Fitting a minibinder to the helices of a DUF3310 protein

A surface that mixes oily side chains with charged ones poses an awkward problem: a binder has to cover the hydrocarbon while leaving each charge either in water or beside a suitable partner. This site, on a bacterial DUF3310 domain-containing protein, was such a surface, with leucines, isoleucines and tyrosines set among arginines and other polar residues.

The target sequence was: MAKLSFTEKKKLEESLKYVPLPKMCDTEDNLWIKTYLKRLPERYRQEVANLYSIIFLRKLHDRNLHDLKRKGEARRHANALLHNIVHLYEKSNKNEYDC

The starting design, a helical minibinder of 80 residues, was: SREKLADELTDLTVSGKVLAMITGDPKAAEEIYGQIKEALSAVEELVKSDPKVREQFIANLSVLGITEEQKKKVLERLSQ

Predicted structure:
Amino acid sequence: MAKLSFTEKKKLEESLKYVPLPKMCDTEDNLWIKTYLKRLPERYRQEVANLYSIIFLRKLHDRNLHDLKRKGEARRHANALLHNIVHLYEKSNKNEYDC
Amino acid sequence: SREKLADELTDLTVSGKVLAMITGDPKAAEEIYGQIKEALSAVEELVKSDPKVREQFIANLSVLGITEEQKKKVLERLSQ
């Protein structure tokens, strides 16, 4: 969370209160996750949140990872998935109108 | 078999057509689909061997977006 004033952060939180949050995520990422999900059409948000949760769960219990790294890796991989989907959607959005 | 269940769960959880529509890139959609398939395969293995992971997965089956009948079949497969 970089470069937001207190007032801007509170306005952002209010605008995001109805955006679905993945059931499996780190609460420190709540605003970031919702900000990215909001960039997708509403009809896709819950499905993408579900995919996020799957990746998070997979890494959170990955026994090939040192136990101290598992939460960080779960956050990193799930956030990377969400970022990638949003990036690809916005890259292709020039050919489809968001409605 | 385990990968067969993971393939079924992947198809129930994510639509390749919807991913292609979201991304506008069939190759990227296939890569994301493969990511989810791999993740579900790994989770299935952990669910078999770790009661805590099993409990979390069962409690969150609704994140798969599946029908109650499909949920029942998944639970039956996991009890074997």

All structures and outcomes here were computational, not measured, with each effect on binding judged from a structure prediction model's rating of the interface.

At the outset, the binder's third helix lay along target Leu51, Ile54, Ile55 and Arg58. Its second helix reached target Tyr44 and Leu88, and its fourth met target Lys23, Asn50 and His61. A script chose mutations and applied them to the best sequence so far, called the working design. Below, residues belong to the binder unless marked as the target's.

Val14→Met + Asp50→Trp + Ser62→Trp ranked far worse than the starting design. In the loops, Val14 had rested on target Leu51 and Asp50 had formed a salt bridge with target Arg63, while Ser62, on the fourth helix, only grazed target Lys23. The variant could not be placed reliably, so added bulk and lost charge both remained possible causes.

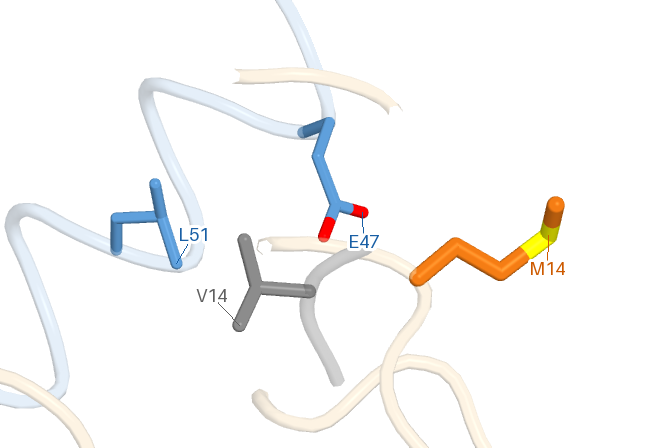
Val14→Met near target Glu47 and Leu51, with the old side chain in gray, the new one in orange and target residues in blue. Only one of the repeated predictions is pictured each time, with dashes for its possible hydrogen bonds; the text follows the consensus of the predictions, so the two can differ.

Ile22→Ser + Ile32→Leu + Val63→Thr scored far below the working design. Ile22, on the second helix, had leaned against target Tyr44 and Tyr89, Ile32 had brushed the target helix bearing Leu81, and Val63 had met target Lys23 and Asn50. No dependable complex emerged. Serine may have offered the aromatic rings too little hydrocarbon.

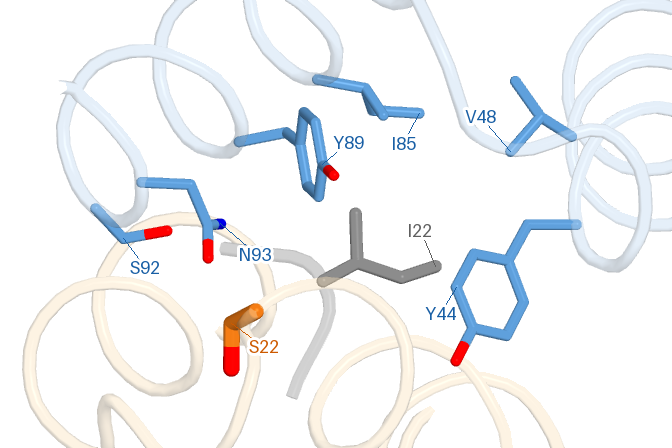
Ile22→Ser beside target Tyr44, Val48, Ile85 and Tyr89.

With Ile22→Lys + Pro26→Lys + Val53→Asp, computed binding went down sharply. Pro26 had lacked a steady partner, but the other mutations put charges where hydrocarbon had touched the target's tyrosines and His61. The cost of taking those charges out of water might explain why the variant had no clear placement.

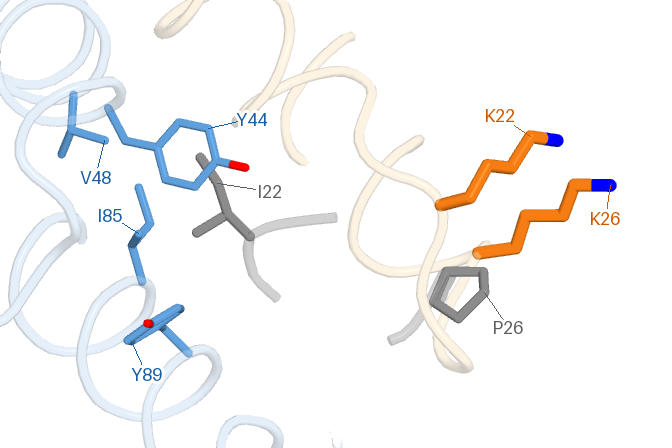
Ile22→Lys and Pro26→Lys overlaid on the earlier pose, with target Tyr44 and Tyr89.

Ile36→Tyr + Asp50→Phe + Val63→Phe was strongly disfavored by the calculation. Ile36, on the third helix, had nestled among target Leu51, Ile54 and Ile55. Tyrosine may have been too large there, and phenylalanine could not keep Asp50's salt bridge, but the new geometry was too uncertain to interpret.

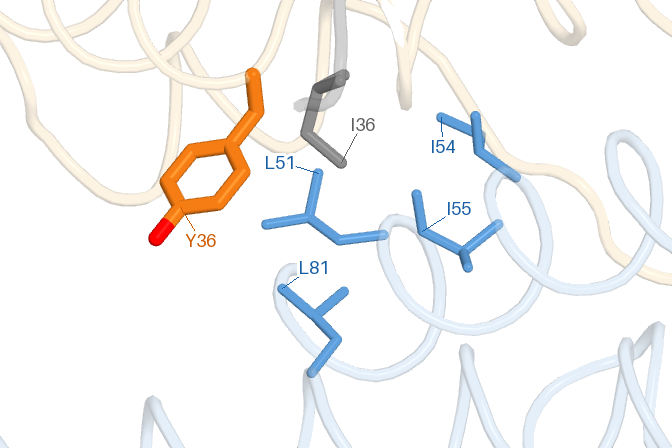
Ile36→Tyr overlaid on the earlier pose, among target Leu51, Ile54 and Ile55.

Leu40→Tyr + Gln56→Phe ranked worse. Tyr40 still touched target Ile54, as leucine had. On the fourth helix, Phe56 exchanged glutamine's hydrogen bond to target His61 for packing against target Met24 and Leu57, and Ser49 gained a hydrogen bond to target Arg63. Perhaps the lost bond outweighed these gains, or tyrosine fitted less comfortably.

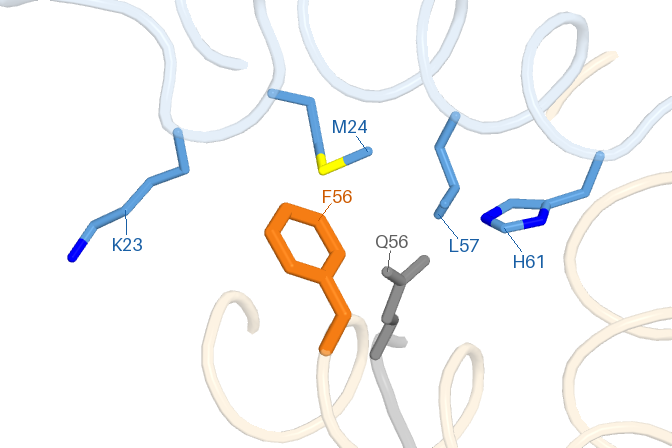
Gln56→Phe with target Met24, Leu57 and His61.

Asp25→Asn + Phe57→Arg sent computed binding far down. Asp25, in a loop, had made no lasting contact, and Phe57 had only skimmed target Leu57. Those sparse contacts did not explain the result, and the variant gave no trustworthy arrangement to inspect.

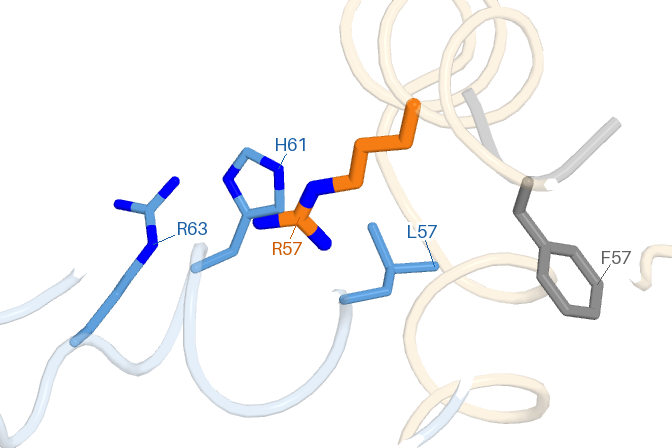
Phe57→Arg overlaid on the earlier pose, near target Leu57, His61 and Arg63.

Ile22→Val + Gly24→His scored far lower, leaving the binder's position unresolved. Valine shortened the side chain that had reached target Tyr44 and Tyr89, while histidine replaced a loop glycine at the edge of target Ser92. Glycine allows backbone turns that other residues resist, so either the packing or the loop could have suffered.

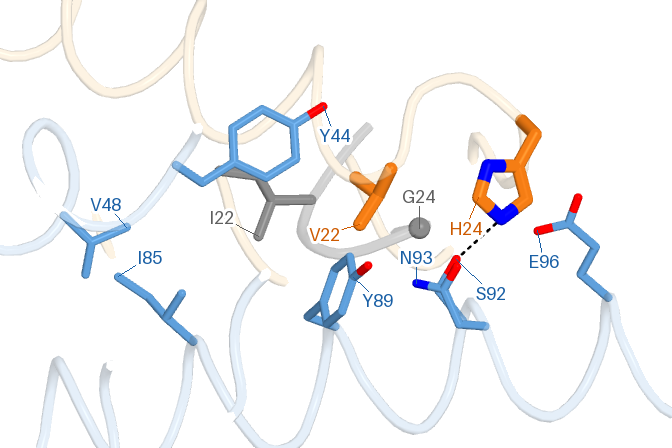
Ile22→Val and Gly24→His near target Tyr44, Tyr89 and Ser92.

Val18→Thr + Val63→Ala ranked better, and both mutations entered the working design. On the second helix, Thr18 kept valine's contact with target Tyr44 but lost that with target Glu47. On the fourth, Ala63 stayed against target Lys23 but gave up the packing and backbone hydrogen bond to target Asn50. These losses did not explain the improvement, and neither mutation could be credited alone.

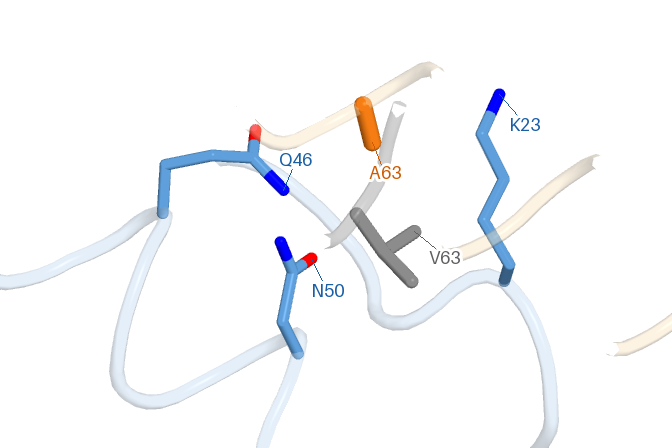
Val63→Ala near target Lys23, Gln46 and Asn50, with the old binder overlaid on the new pose.

Ile36→Lys + Asn60→Ile fell far below this new working design and yielded no reliable complex. Ile36 had been lying against target Leu51 and Ile55, whereas Asn60 had only light contacts around target Ser53 and Ile54. A charge forced into the oily patch at position 36 was a plausible cause.

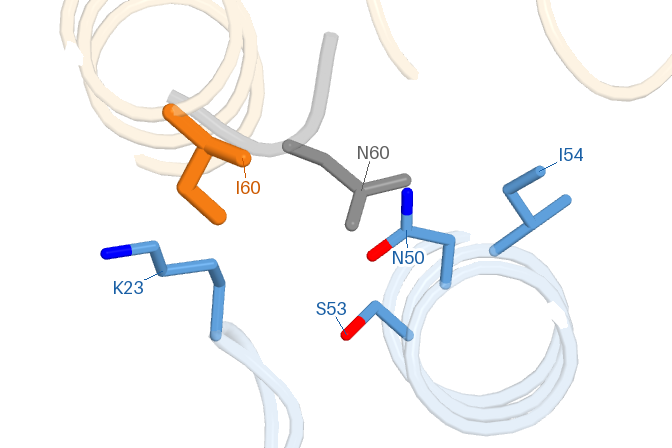
Asn60→Ile overlaid on the earlier pose, near target Asn50, Ser53 and Ile54.

Ile36→Lys + Val43→Ile + Asn60→Ile was heavily disfavored by the calculation. This repeated the previous pair and enlarged Val43, which had sat against target Leu57 and Arg58. The extra carbon did not restore a definite placement, and the lysine remained a suspect.

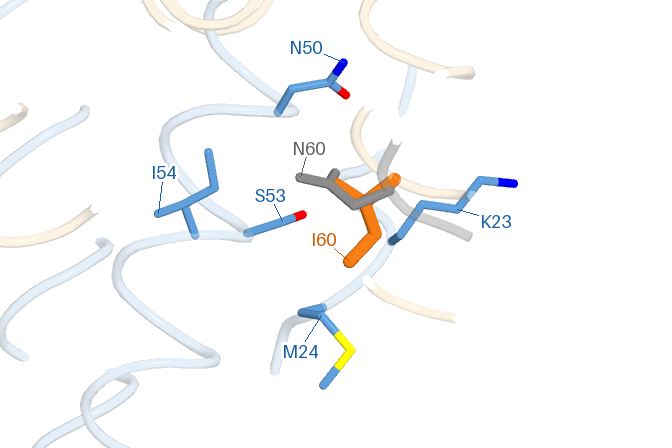
Asn60→Ile overlaid on the earlier pose, with target Lys23, Met24, Ser53 and Ile54.

With Thr13→Ser + Val43→Ala, computed binding dropped steeply. Thr13, on the first helix, had touched target Ile54, and Val43 had covered target Leu57 and Arg58. Both mutations removed carbon from these contacts, which probably loosened the fit, although the new contacts could not be established.

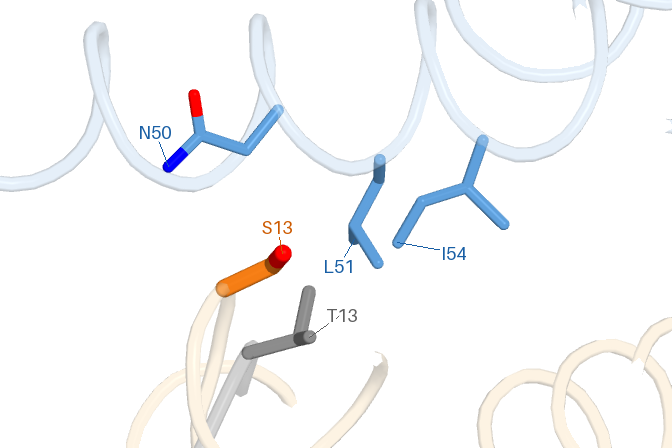
Thr13→Ser beside target Asn50, Leu51 and Ile54.

Gly24→Asp + Leu40→Lys + Leu64→Ser ranked far worse, with no settled position on the target. Leu40 had packed against target Ile54 and Leu64 against target Asn50. Lysine's charge would be a poor partner for isoleucine, but the altered loop or the smaller residue at 64 could also have contributed.

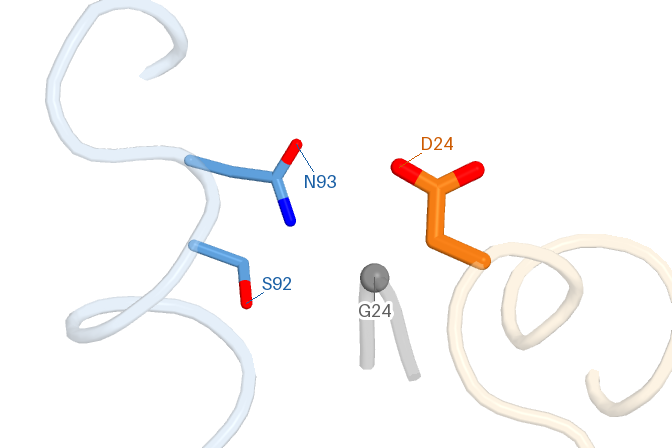
Gly24→Asp overlaid on the earlier pose, near target Ser92 and Asn93.

Gly24→Glu + Glu38→Arg scored far beneath the working design. Glu38, on the third helix, had formed a salt bridge with target Arg58, so reversing its charge probably turned attraction into repulsion. The loop glycine went too, however, and the uncertain structure could not separate the effects.

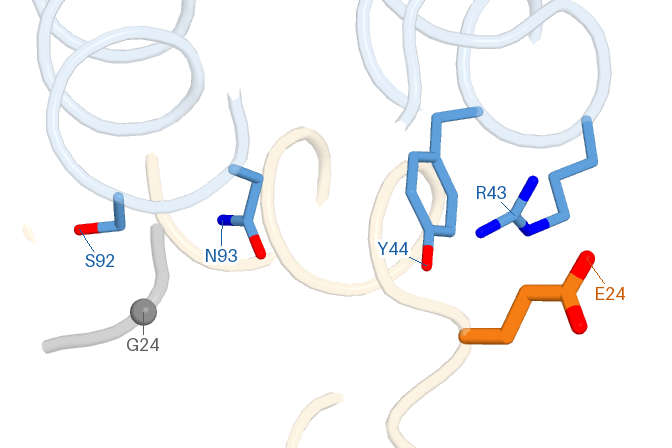
Gly24→Glu overlaid on the earlier pose, with target Arg43, Tyr44 and Ser92.

Ile22→Leu + Leu46→Glu + Ala63→Arg was strongly disfavored. Leu22 retained contact with target Tyr44 and added a hydrogen bond between its backbone and that of target Tyr89. Glu46 traded packing on target His61 for a salt bridge with target Arg63, while the binder's new arginine still touched target Lys23. Elsewhere, Ser15 and Thr18 picked up target Glu47, but Val43 and Gln56 lost target Leu57, and Gln56 also lost target Met24. The added polar contacts may have been poor compensation for that nonpolar packing.

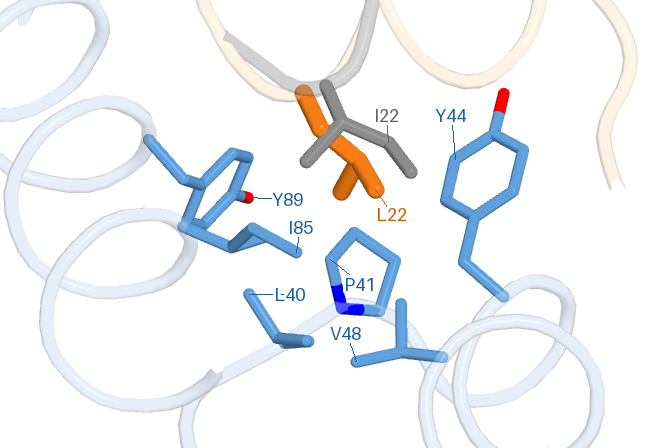
Ile22→Leu among target Tyr44, Val48, Ile85 and Tyr89.

Asn60→Ser + Leu64→Ser left computed binding about level and was not kept. Ser60 touched the target as lightly as asparagine had, Ser64 drew back from target Asn50, and Ala63 shifted from target Lys23 to target Gln46. Leu64 thus seemed dispensable, pointing to Gly24→Asp or Leu40→Lys in the earlier variant that shared Leu64→Ser.

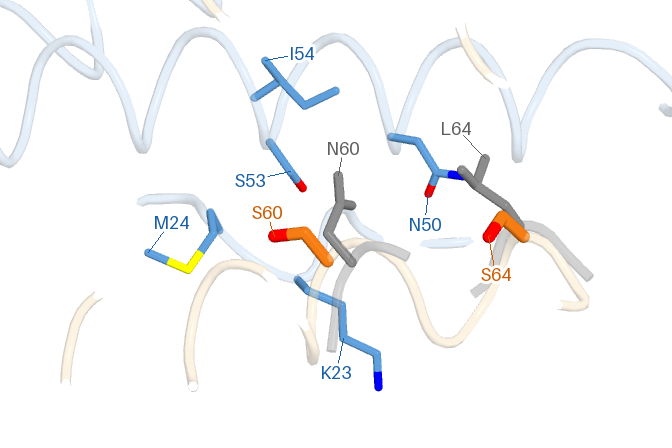
Asn60→Ser and Leu64→Ser near target Lys23, Asn50 and Ser53.

Glu38→His + Leu40→Val + Val53→His ranked much worse and could not be positioned with confidence. It removed the acid paired with target Arg58, shortened the side chain on target Ile54 and put a polar ring where valine had met target His61. Any of these might have been costly.

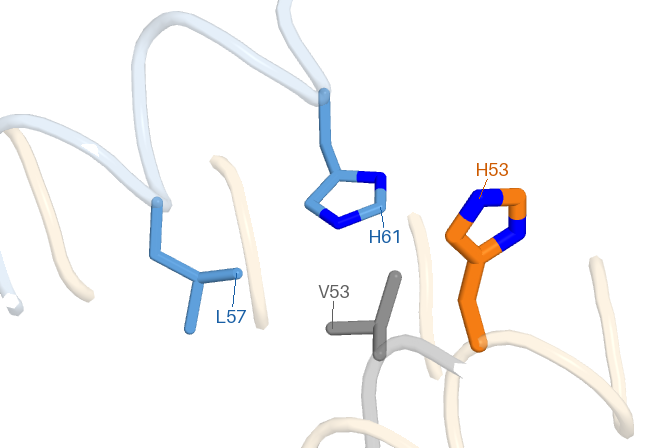
Val53→His beside target Leu57 and His61.

For Glu38→His + Phe57→Tyr + Asn60→Arg, computed binding plunged. The partner of target Arg58 was again removed, the ring resting on target Leu57 gained a hydroxyl, and a positive charge arrived near target Lys23. No credible complex resulted, perhaps because a more positive binder suited these basic residues poorly.

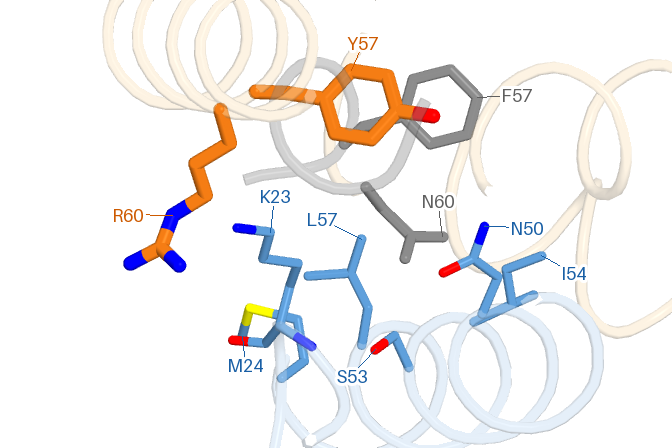
Asn60→Arg and Phe57→Tyr overlaid on the earlier pose, with target Lys23, Ile54 and Leu57.

Gly24→Thr + Gln56→Val + Asn60→Ala scored far below the working design, and its placement was doubtful. Asn60 had made only glancing contacts, but Gln56 had stretched across target Met24 and Leu57 and hydrogen-bonded to target His61. Valine lacked both the reach and the polar tip, which may have mattered, as might losing Gly24.

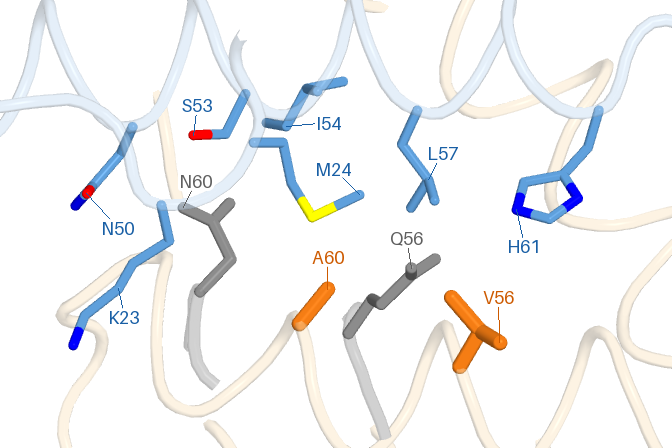
Gln56→Val and Asn60→Ala near target Met24, Leu57 and His61.

Lys52→Glu + Gln56→Glu + Asn60→Ile ranked far better, and all three fourth-helix mutations were kept. Glu52 just reached target His61, where lysine had made no steady contact. Glu56 preserved glutamine's packing and its hydrogen bond to that histidine. Ile60 replaced asparagine's light touches with packing against target Met24, Ser53, Ile54 and Leu57. Fuller nonpolar coverage and more negative charge near basic target residues could both have helped, though neither was isolated. Ile60's presence here also strengthened the case against Ile36→Lys in the earlier variants carrying both.

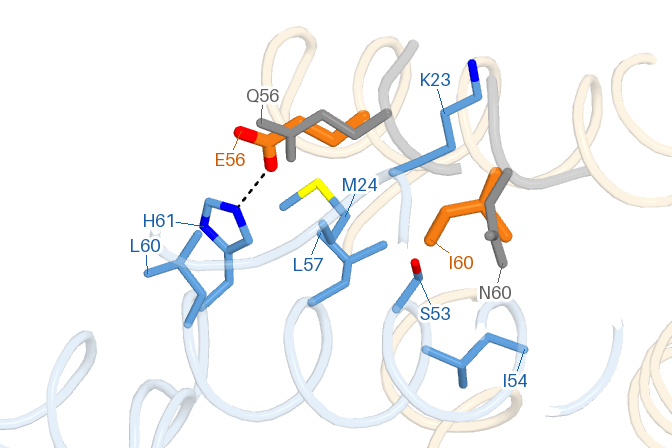
Gln56→Glu and Asn60→Ile with target Met24, Ser53, Ile54, Leu57 and His61.

That variant was the best overall. It carried Val18→Thr + Lys52→Glu + Gln56→Glu + Asn60→Ile + Val63→Ala, ranked far above the start and had a confidently predicted interface.

Its sequence was: SREKLADELTDLTVSGKTLAMITGDPKAAEEIYGQIKEALSAVEELVKSDPEVREEFIAILSALGITEEQKKKVLERLSQ

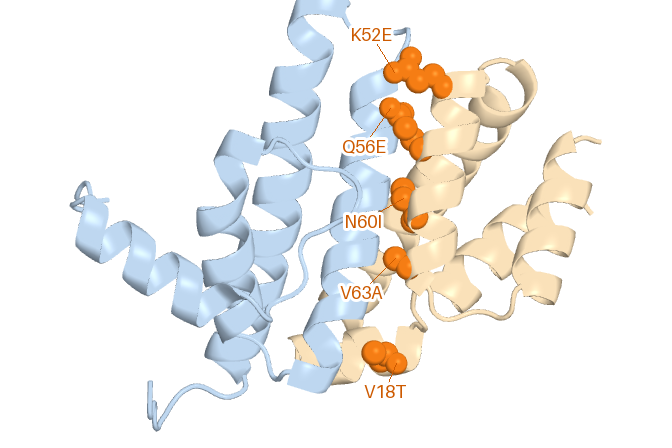
The final complex, with the target in pale blue, the binder in pale orange and side chains that differ from the start as orange spheres.

Because mutations always came in groups, the lessons for single positions remained inferences. The predictions favored an aliphatic center, with Val14, Ile36, Leu40, Val43 and Ile60, helped by Thr13, covering target Leu51, Ile54, Ile55 and Leu57. To one side they favored Ile22 against target Tyr44, with glycine kept at 24. Around the center they favored an acid at 38 for target Arg58 and a long, hydrogen-bonding side chain at 56 for target His61, with Val53 and Phe57 packed nearby. Threonine at 18, glutamate at 52 and a small residue at 63 fitted this pattern. The predictions argued against putting charges or bulky rings in the aliphatic center, trimming its side chains, removing the acid at 38, or gaining polar contacts at the expense of nonpolar packing.